# Side-chain replacements in a minibinder against Shal_3239

The target was the UPF0250 protein Shal_3239 from Shewanella halifaxensis.

Target sequence: MLDTKFDELMEFPSSFPFKIVGDASDTLADRVVAVAQSLAPDDYTPITKVSSKGTYNSVTIRITVTSKEQIEQLYTQLAAIEGVKRVL

Starting binder sequence: SRELRREIERLKREVRRKYKILRRRAEAKKGDEGAENFIEFLDYFYDVNMEDVKKMKNLKQKILYLMLAVEIFDKML

In silico complex, binder last:
Amino acid sequence: MLDTKFDELMEFPSSFPFKIVGDASDTLADRVVAVAQSLAPDDYTPITKVSSKGTYNSVTIRITVTSKEQIEQLYTQLAAIEGVKRVL
Amino acid sequence: SRELRREIERLKREVRRKYKILRRRAEAKKGDEGAENFIEFLDYFYDVNMEDVKKMKNLKQKILYLMLAVEIFDKML
């Protein structure tokens, strides 16, 4: 379903916010930026938040994407980061 | 534009409904160590994603994010 609607709803290039939620880690944001740099070199300033009990971090990173394939690659690689639970 | 806003509201209701089902299941297992962590994750994940949706100005991007959220919660059900 996402693939069909992507073509109808997205124009490229587009600034797309990625949100990564995973186990709390002081290095999560750096690891997220490393993935973003490998697929889309740019200057990144990610935003990190912590859950109420401190168990989870979220990292929000806005990436200028140029294709649906790049978005899918980003989701796949971001989800593969150790400790990541979900990517949106 | 009116159709896009209506779709956004429909998707918001669907995300909330799925979140509540998952939360009820986890609450029924409260006392297990994993259940408490899962509830914290569900609440955090739902809250941060819905907060981001509120900030979005682009209606089409909102729909994409909500559709993704529906699929993610469906995979957890």

All structures and outcomes described here were predicted by computer, and none was tested experimentally.

## 1. Leucine 68 to phenylalanine

Compared with the starting parent sequence, the leucine 68 to phenylalanine variant was predicted to bind about equally well. In binder helix 3, Leu68 had rested against target Tyr75 and Leu88. The larger ring kept Tyr75 but exchanged Leu88 for target Phe6 and Phe16, apparently an even trade. The replacement was not kept.

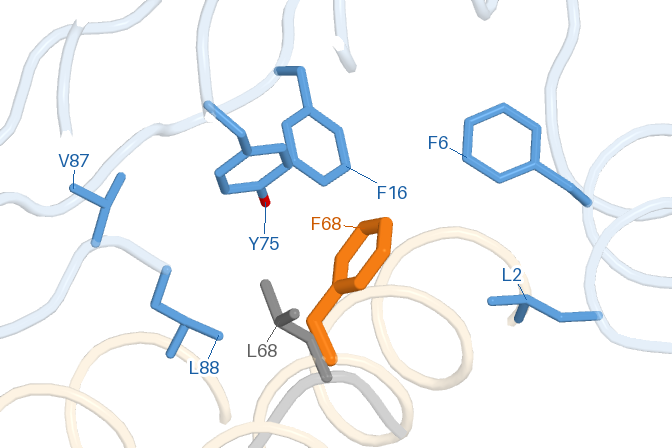
Binder leucine 68 (gray) to phenylalanine (orange), with target residues in blue, including Phe6, Phe16, Tyr75 and Leu88. Here and below, any dashes link polar atoms that lie close in one sampled model; some don't hold up in repeat predictions, and the text doesn't count them.

## 2. Tyrosine 44 to tryptophan and glutamine 61 to serine

The next variant combined tyrosine 44 to tryptophan with glutamine 61 to serine, and the prediction was reduced binding. Tyr44, in binder helix 2, had lain against target strand residues including Val21 and Tyr56, hydrogen bonding to Ser58 and the Lys49 backbone. Binder Gln61 had bonded to the backbone of target Ser15. The variant could not be placed reliably, so contacts could not assign blame, and both replacements were dropped.

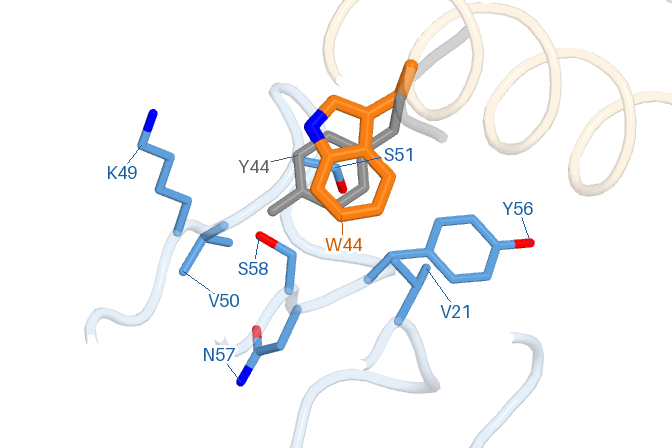
Binder tyrosine 44 to tryptophan, with target Val21, Lys49, Tyr56 and Ser58.

## 3. Lysine 75 to aspartate

Lysine 75 to aspartate, when placed in the parent sequence, left predicted binding about where it was. Binder Lys75, in helix 3, had no stable partner, and aspartate only grazed target Arg86. The parent was retained.

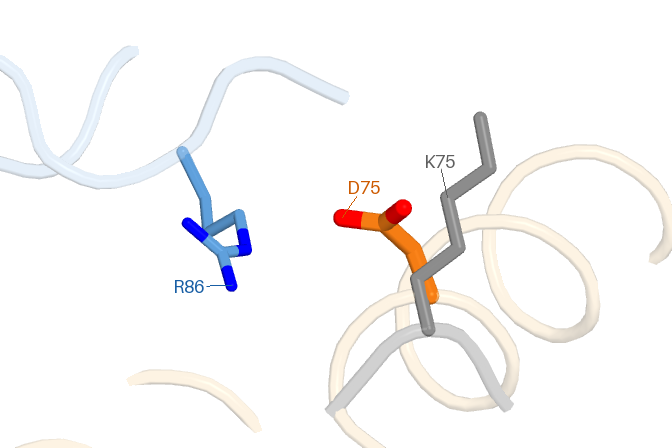
Binder lysine 75 to aspartate, with target Arg86.

## 4. Tyrosine 65 to phenylalanine

The modelled binding of the tyrosine 65 to phenylalanine variant paralleled that of the parent sequence. From helix 3, binder Tyr65 had touched target Phe16, Pro17 and Leu88 and hydrogen bonded to the Pro17 backbone. Without the hydroxyl, only the Leu88 contact remained, suggesting that the others contributed little overall. Tyrosine stayed.

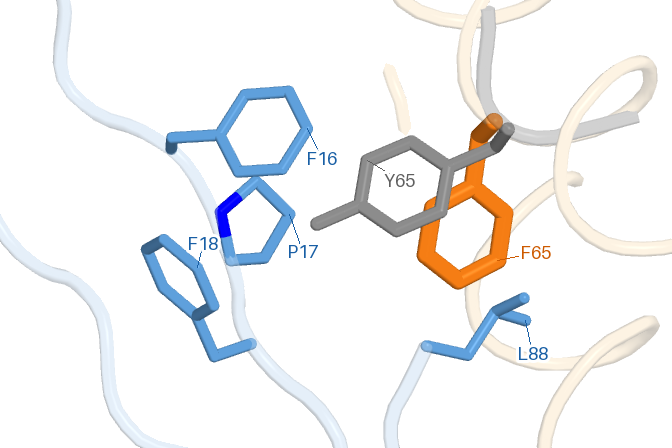
Binder tyrosine 65 to phenylalanine, with target Phe16, Pro17 and Leu88.

## 5. Glutamine 61 to leucine

Relative to the parent sequence, glutamine 61 to leucine gave similar computed binding. This helix 3 position lost its hydrogen bond to the target Ser15 backbone and instead lay against target Phe16 and Pro17. Nonpolar contact may have compensated for the missing bond. The replacement was not adopted.

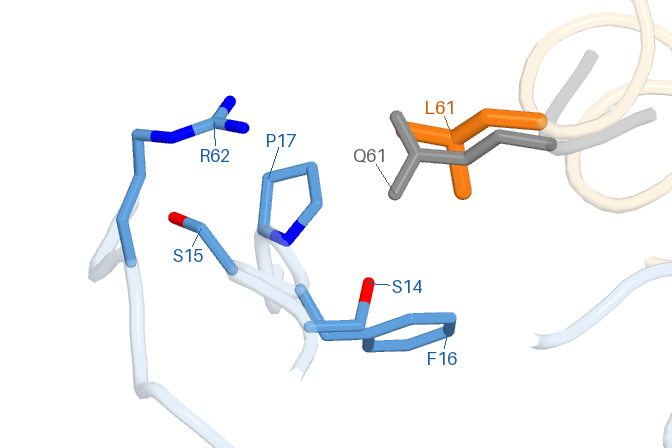
Binder glutamine 61 to leucine, with target Ser15, Phe16 and Pro17.

## 6. Glutamate 51 to aspartate

For glutamate 51 to aspartate, the prediction was essentially unchanged binding. Binder Glu51, in helix 2, had formed a salt bridge with target Lys49, which the shorter aspartate scarcely reached. The bridge therefore seemed dispensable, although the parent sequence kept its glutamate.

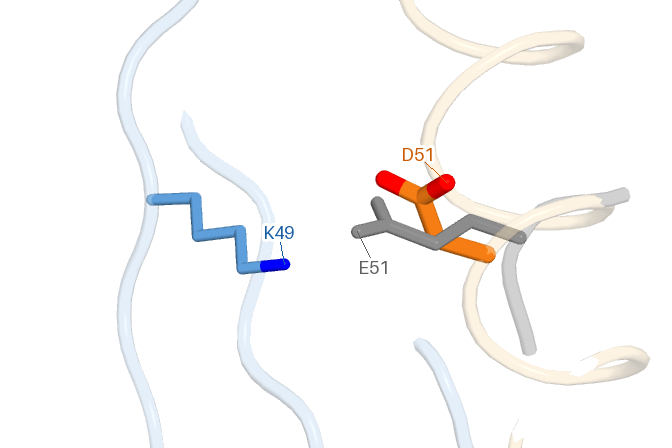
Binder glutamate 51 to aspartate, with target Lys49.

## 7. Tyrosine 44 to leucine

Introducing tyrosine 44 to leucine into the parent sequence produced a large favorable shift in predicted binding. Leucine gave up the tyrosine's hydrogen bonds but stayed against target Ser51, Tyr56, Asn57 and Ser58. Elsewhere, binder Glu40 gained a hydrogen bond to the target Gly54 backbone, and binder Val48 and Met56 met target Ser58 and Pro17, respectively, while binder Ile72 lost target Arg86.

The smaller nonpolar side chain may have let helix 2 settle more comfortably against the target's strands. This variant became the parent sequence.

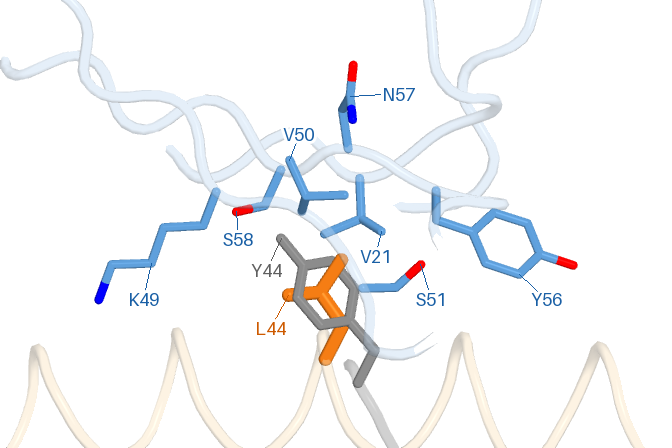
Binder tyrosine 44 to leucine, with target Ser51, Tyr56, Asn57 and Ser58.

## 8. Methionine 56 to leucine

In predicted binding, the methionine 56 to leucine variant underperformed its new parent. Both side chains reached target Pro17 from a binder loop, although binder Tyr65 lost its packing against target Lys19. Branched leucine may have fitted less well than flexible methionine, but the contacts gave no clear explanation. Methionine was retained.

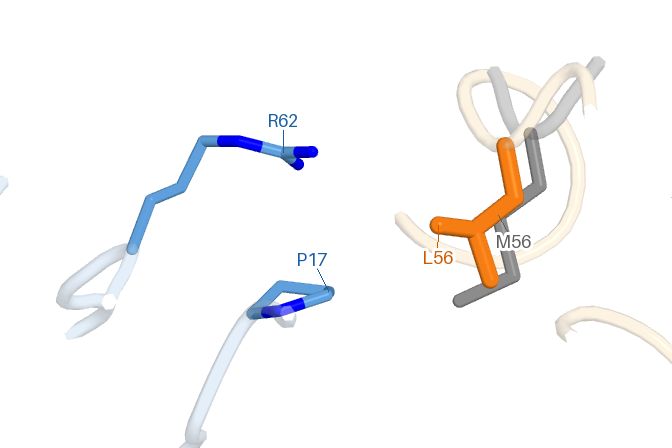
Binder methionine 56 to leucine, with target Pro17 and Arg62.

## 9. Lysine 75 to aspartate alongside Leu44

Against the parent sequence containing Leu44, the lysine 75 to aspartate variant was expected to bind about as well. This time aspartate formed a salt bridge with target Arg86, whereas lysine had lacked a steady contact. Binder Tyr65 again lost its packing against target Lys19, so that loss was not always accompanied by a penalty. The variant was set aside.

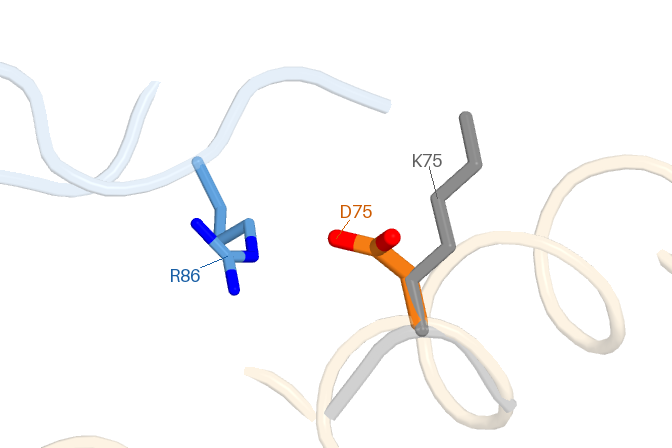
Binder lysine 75 to aspartate, shown with target Arg86.

## 10. Leucine 44 to glycine and alanine 69 to valine

Leucine 44 to glycine was paired with alanine 69 to valine, and the prediction was greatly reduced binding. No dependable arrangement of the complex emerged. Glycine would remove the side chain lying on the target's strands and could destabilize helix 2. However, an effect of valine in helix 3, where alanine had brushed target Leu88, could not be excluded. Neither replacement was kept.

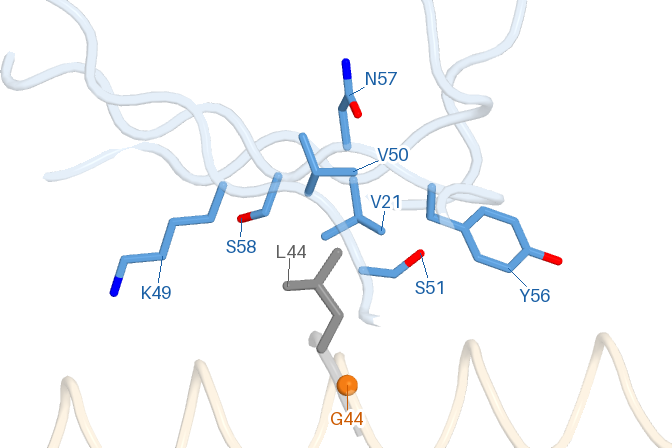
Binder leucine 44 to glycine, with target Ser51, Tyr56, Asn57 and Ser58.

## 11. Isoleucine 72 to glutamine

Placed in the parent sequence, isoleucine 72 to glutamine left computed binding roughly unchanged. Packing from helix 3 against target Leu88 gave way to glancing contacts with target Arg86, Val87 and Leu88, and binder Tyr65 lost its hydrogen bond and packing with target Lys19. The position appeared to tolerate a polar residue, but isoleucine stayed.

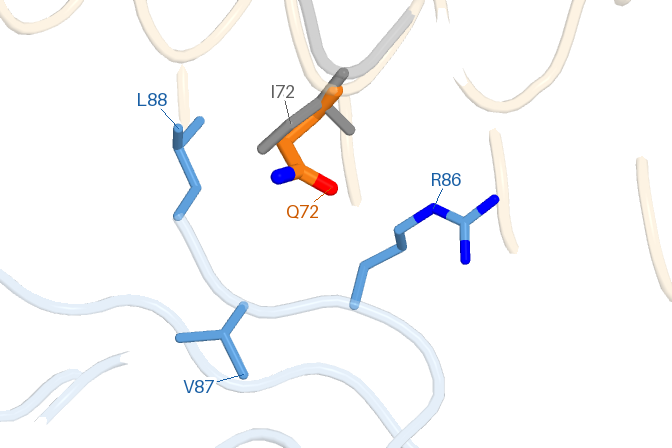
Binder isoleucine 72 to glutamine, with target Arg86, Val87 and Leu88.

## 12. Asparagine 49 to glutamine and lysine 60 to glycine

The variant carrying asparagine 49 to glutamine and lysine 60 to glycine fell far short of the parent sequence in predicted binding. In helix 2, binder Asn49 had touched target Lys19 and Leu88, whereas glutamine kept only Leu88. In helix 3, glycine lost most of the lysine's contact with target Leu9. Either a poorer fit at position 49 or a more flexible helix 3 could have been responsible, and both replacements were discarded.

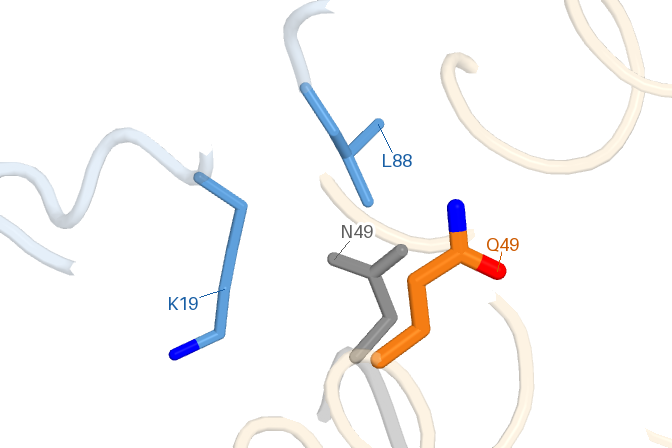
Binder asparagine 49 to glutamine, with target Lys19 and Leu88.

## 13. Asparagine 49 to lysine

Compared with the parent sequence, the asparagine 49 to lysine variant was predicted to bind far worse. Lysine also kept target Leu88 and lost target Lys19. Despite some gains elsewhere, binder Asn37 lost its backbone hydrogen bond to target Tyr56, and binder Phe41 and Phe45 parted from target Lys85 and Val21, respectively.

A longer side chain may have disturbed the seating of helix 2, which would also fit the glutamine result, and positive charge near target Lys19 may have added repulsion. Asparagine was retained.

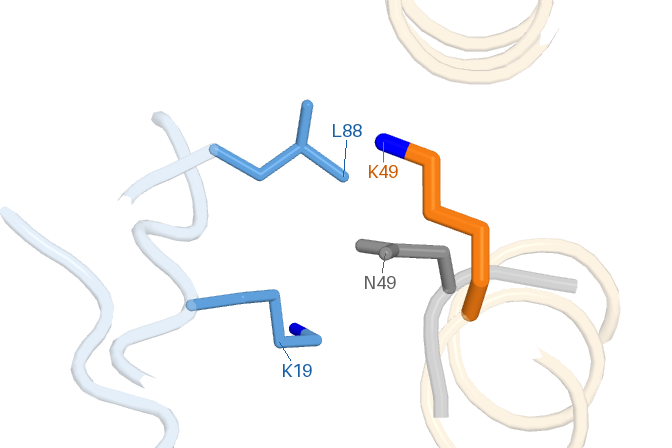
Binder asparagine 49 to lysine, with target Lys19 and Leu88.

## 14. Alanine 69 to phenylalanine and lysine 75 to aspartate

For alanine 69 to phenylalanine together with lysine 75 to aspartate, the prediction was enhanced binding. The new ring packed against target Leu88, which alanine had hardly reached, while binder Asp75 made no lasting contact. Binder Leu64 and Tyr65 lost contact with target Leu9 and Lys19, respectively.

Because aspartate alone had been neutral in the same parent, the added nonpolar packing was the likelier cause, although phenylalanine was not examined separately. Both replacements entered the parent sequence.

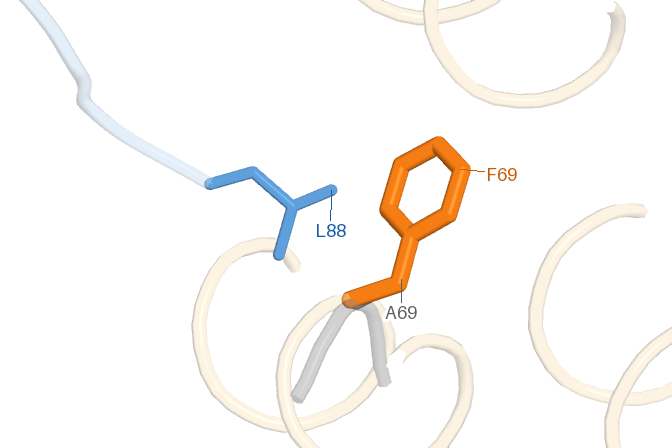
Binder alanine 69 to phenylalanine, with target Leu88.

## 15. Aspartate 52 to glutamate

Aspartate 52 to glutamate, when added to this parent, shifted modelled binding favorably. In helix 2, binder Asp52 had formed a salt bridge with target Lys19. Glutamate bridged to both target Lys19 and Arg62 and lay against Pro17 and Lys19.

The reach of an extra methylene group apparently outweighed the costs: binder Lys55 approached the like-charged target Arg62, binder Met56 left target Pro17, and binder Gln61 lost a hydrogen bond to target Ser14. The replacement was carried forward.

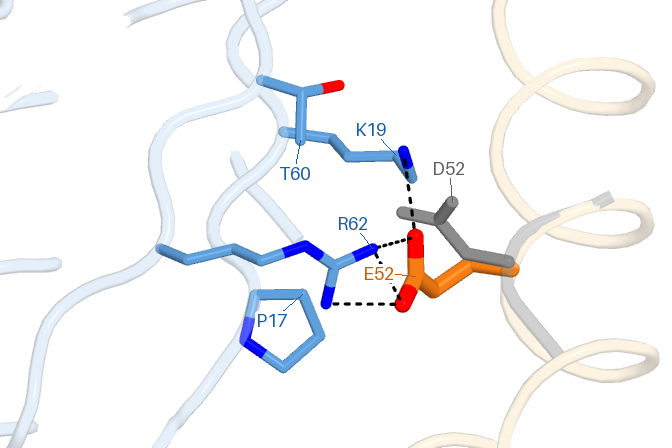
Binder aspartate 52 to glutamate, with target Pro17, Lys19 and Arg62.

## 16. Glutamate 71 to serine

The predicted binding of the glutamate 71 to serine variant roughly matched that of the parent sequence. Binder Glu71, in helix 3, had only skimmed target Met1, and serine found no consistent partner, suggesting a peripheral position. The replacement was not kept.

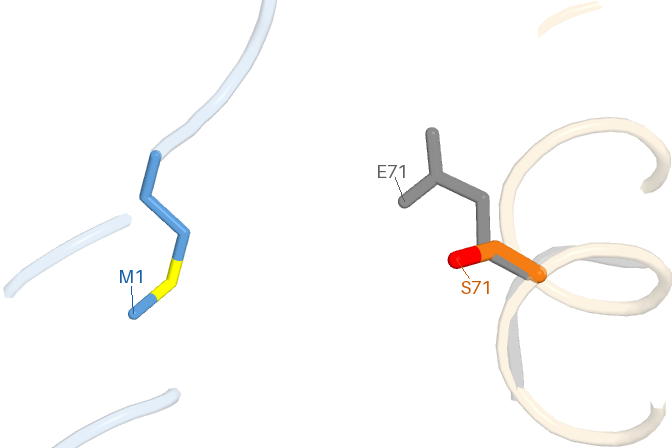
Binder glutamate 71 to serine, with target Met1.

## The resulting design and the target's preferences

Variant 15 was the best overall, with predicted binding far better than that of the starting design. It carried tyrosine 44 to leucine, aspartate 52 to glutamate, alanine 69 to phenylalanine and lysine 75 to aspartate, and its interface was modelled with confidence.

Final binder sequence: SRELRREIERLKREVRRKYKILRRRAEAKKGDEGAENFIEFLDLFYDVNMEEVKKMKNLKQKILYLMLFVEIFDDML

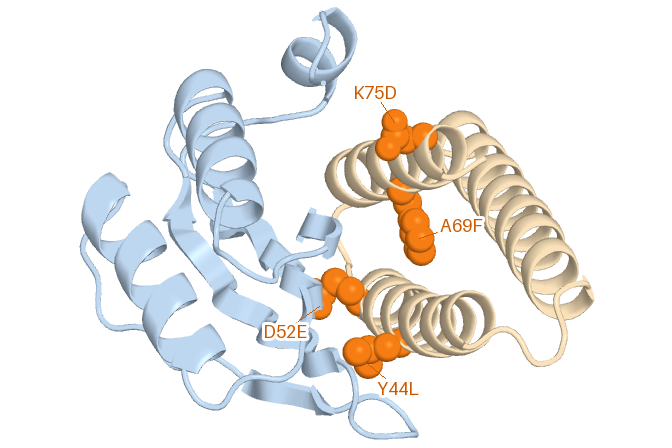
The final complex, with the target pale blue, the binder pale orange and side chains that differ from the start as orange spheres.

The predictions favored a largely nonpolar face on two helices, supported by acidic side chains. On helix 2, binder Phe41, Leu44, Phe45 and Val48 covered the target's strands around Val21, Tyr56 and Ser58, while binder Glu40 hydrogen bonded to the target loop from Ser51 to Thr55. Position 44 favored a medium-sized aliphatic residue, position 49 the compact, neutral asparagine, and position 52 an acid long enough to reach both target Lys19 and Arg62.

On helix 3, binder Leu64 met target Phe6, Leu9 and Met10, and binder Tyr65, Leu68, Phe69 and Ile72 gathered around target Leu88, with an aromatic ring apparently preferred to alanine at position 69. Binder Asp75 paired with target Arg86 in the final model but had shown no benefit alone. Binder positions 51, 61, 65, 68, 71 and 72 each tolerated the single replacement tried.

The predictions disfavored lysine at binder position 49 and leucine at 56. They also warned against tryptophan or glycine at 44, glutamine at 49, glycine at 60, serine at 61 and valine at 69, although these were examined only in pairs and their individual effects remained uncertain.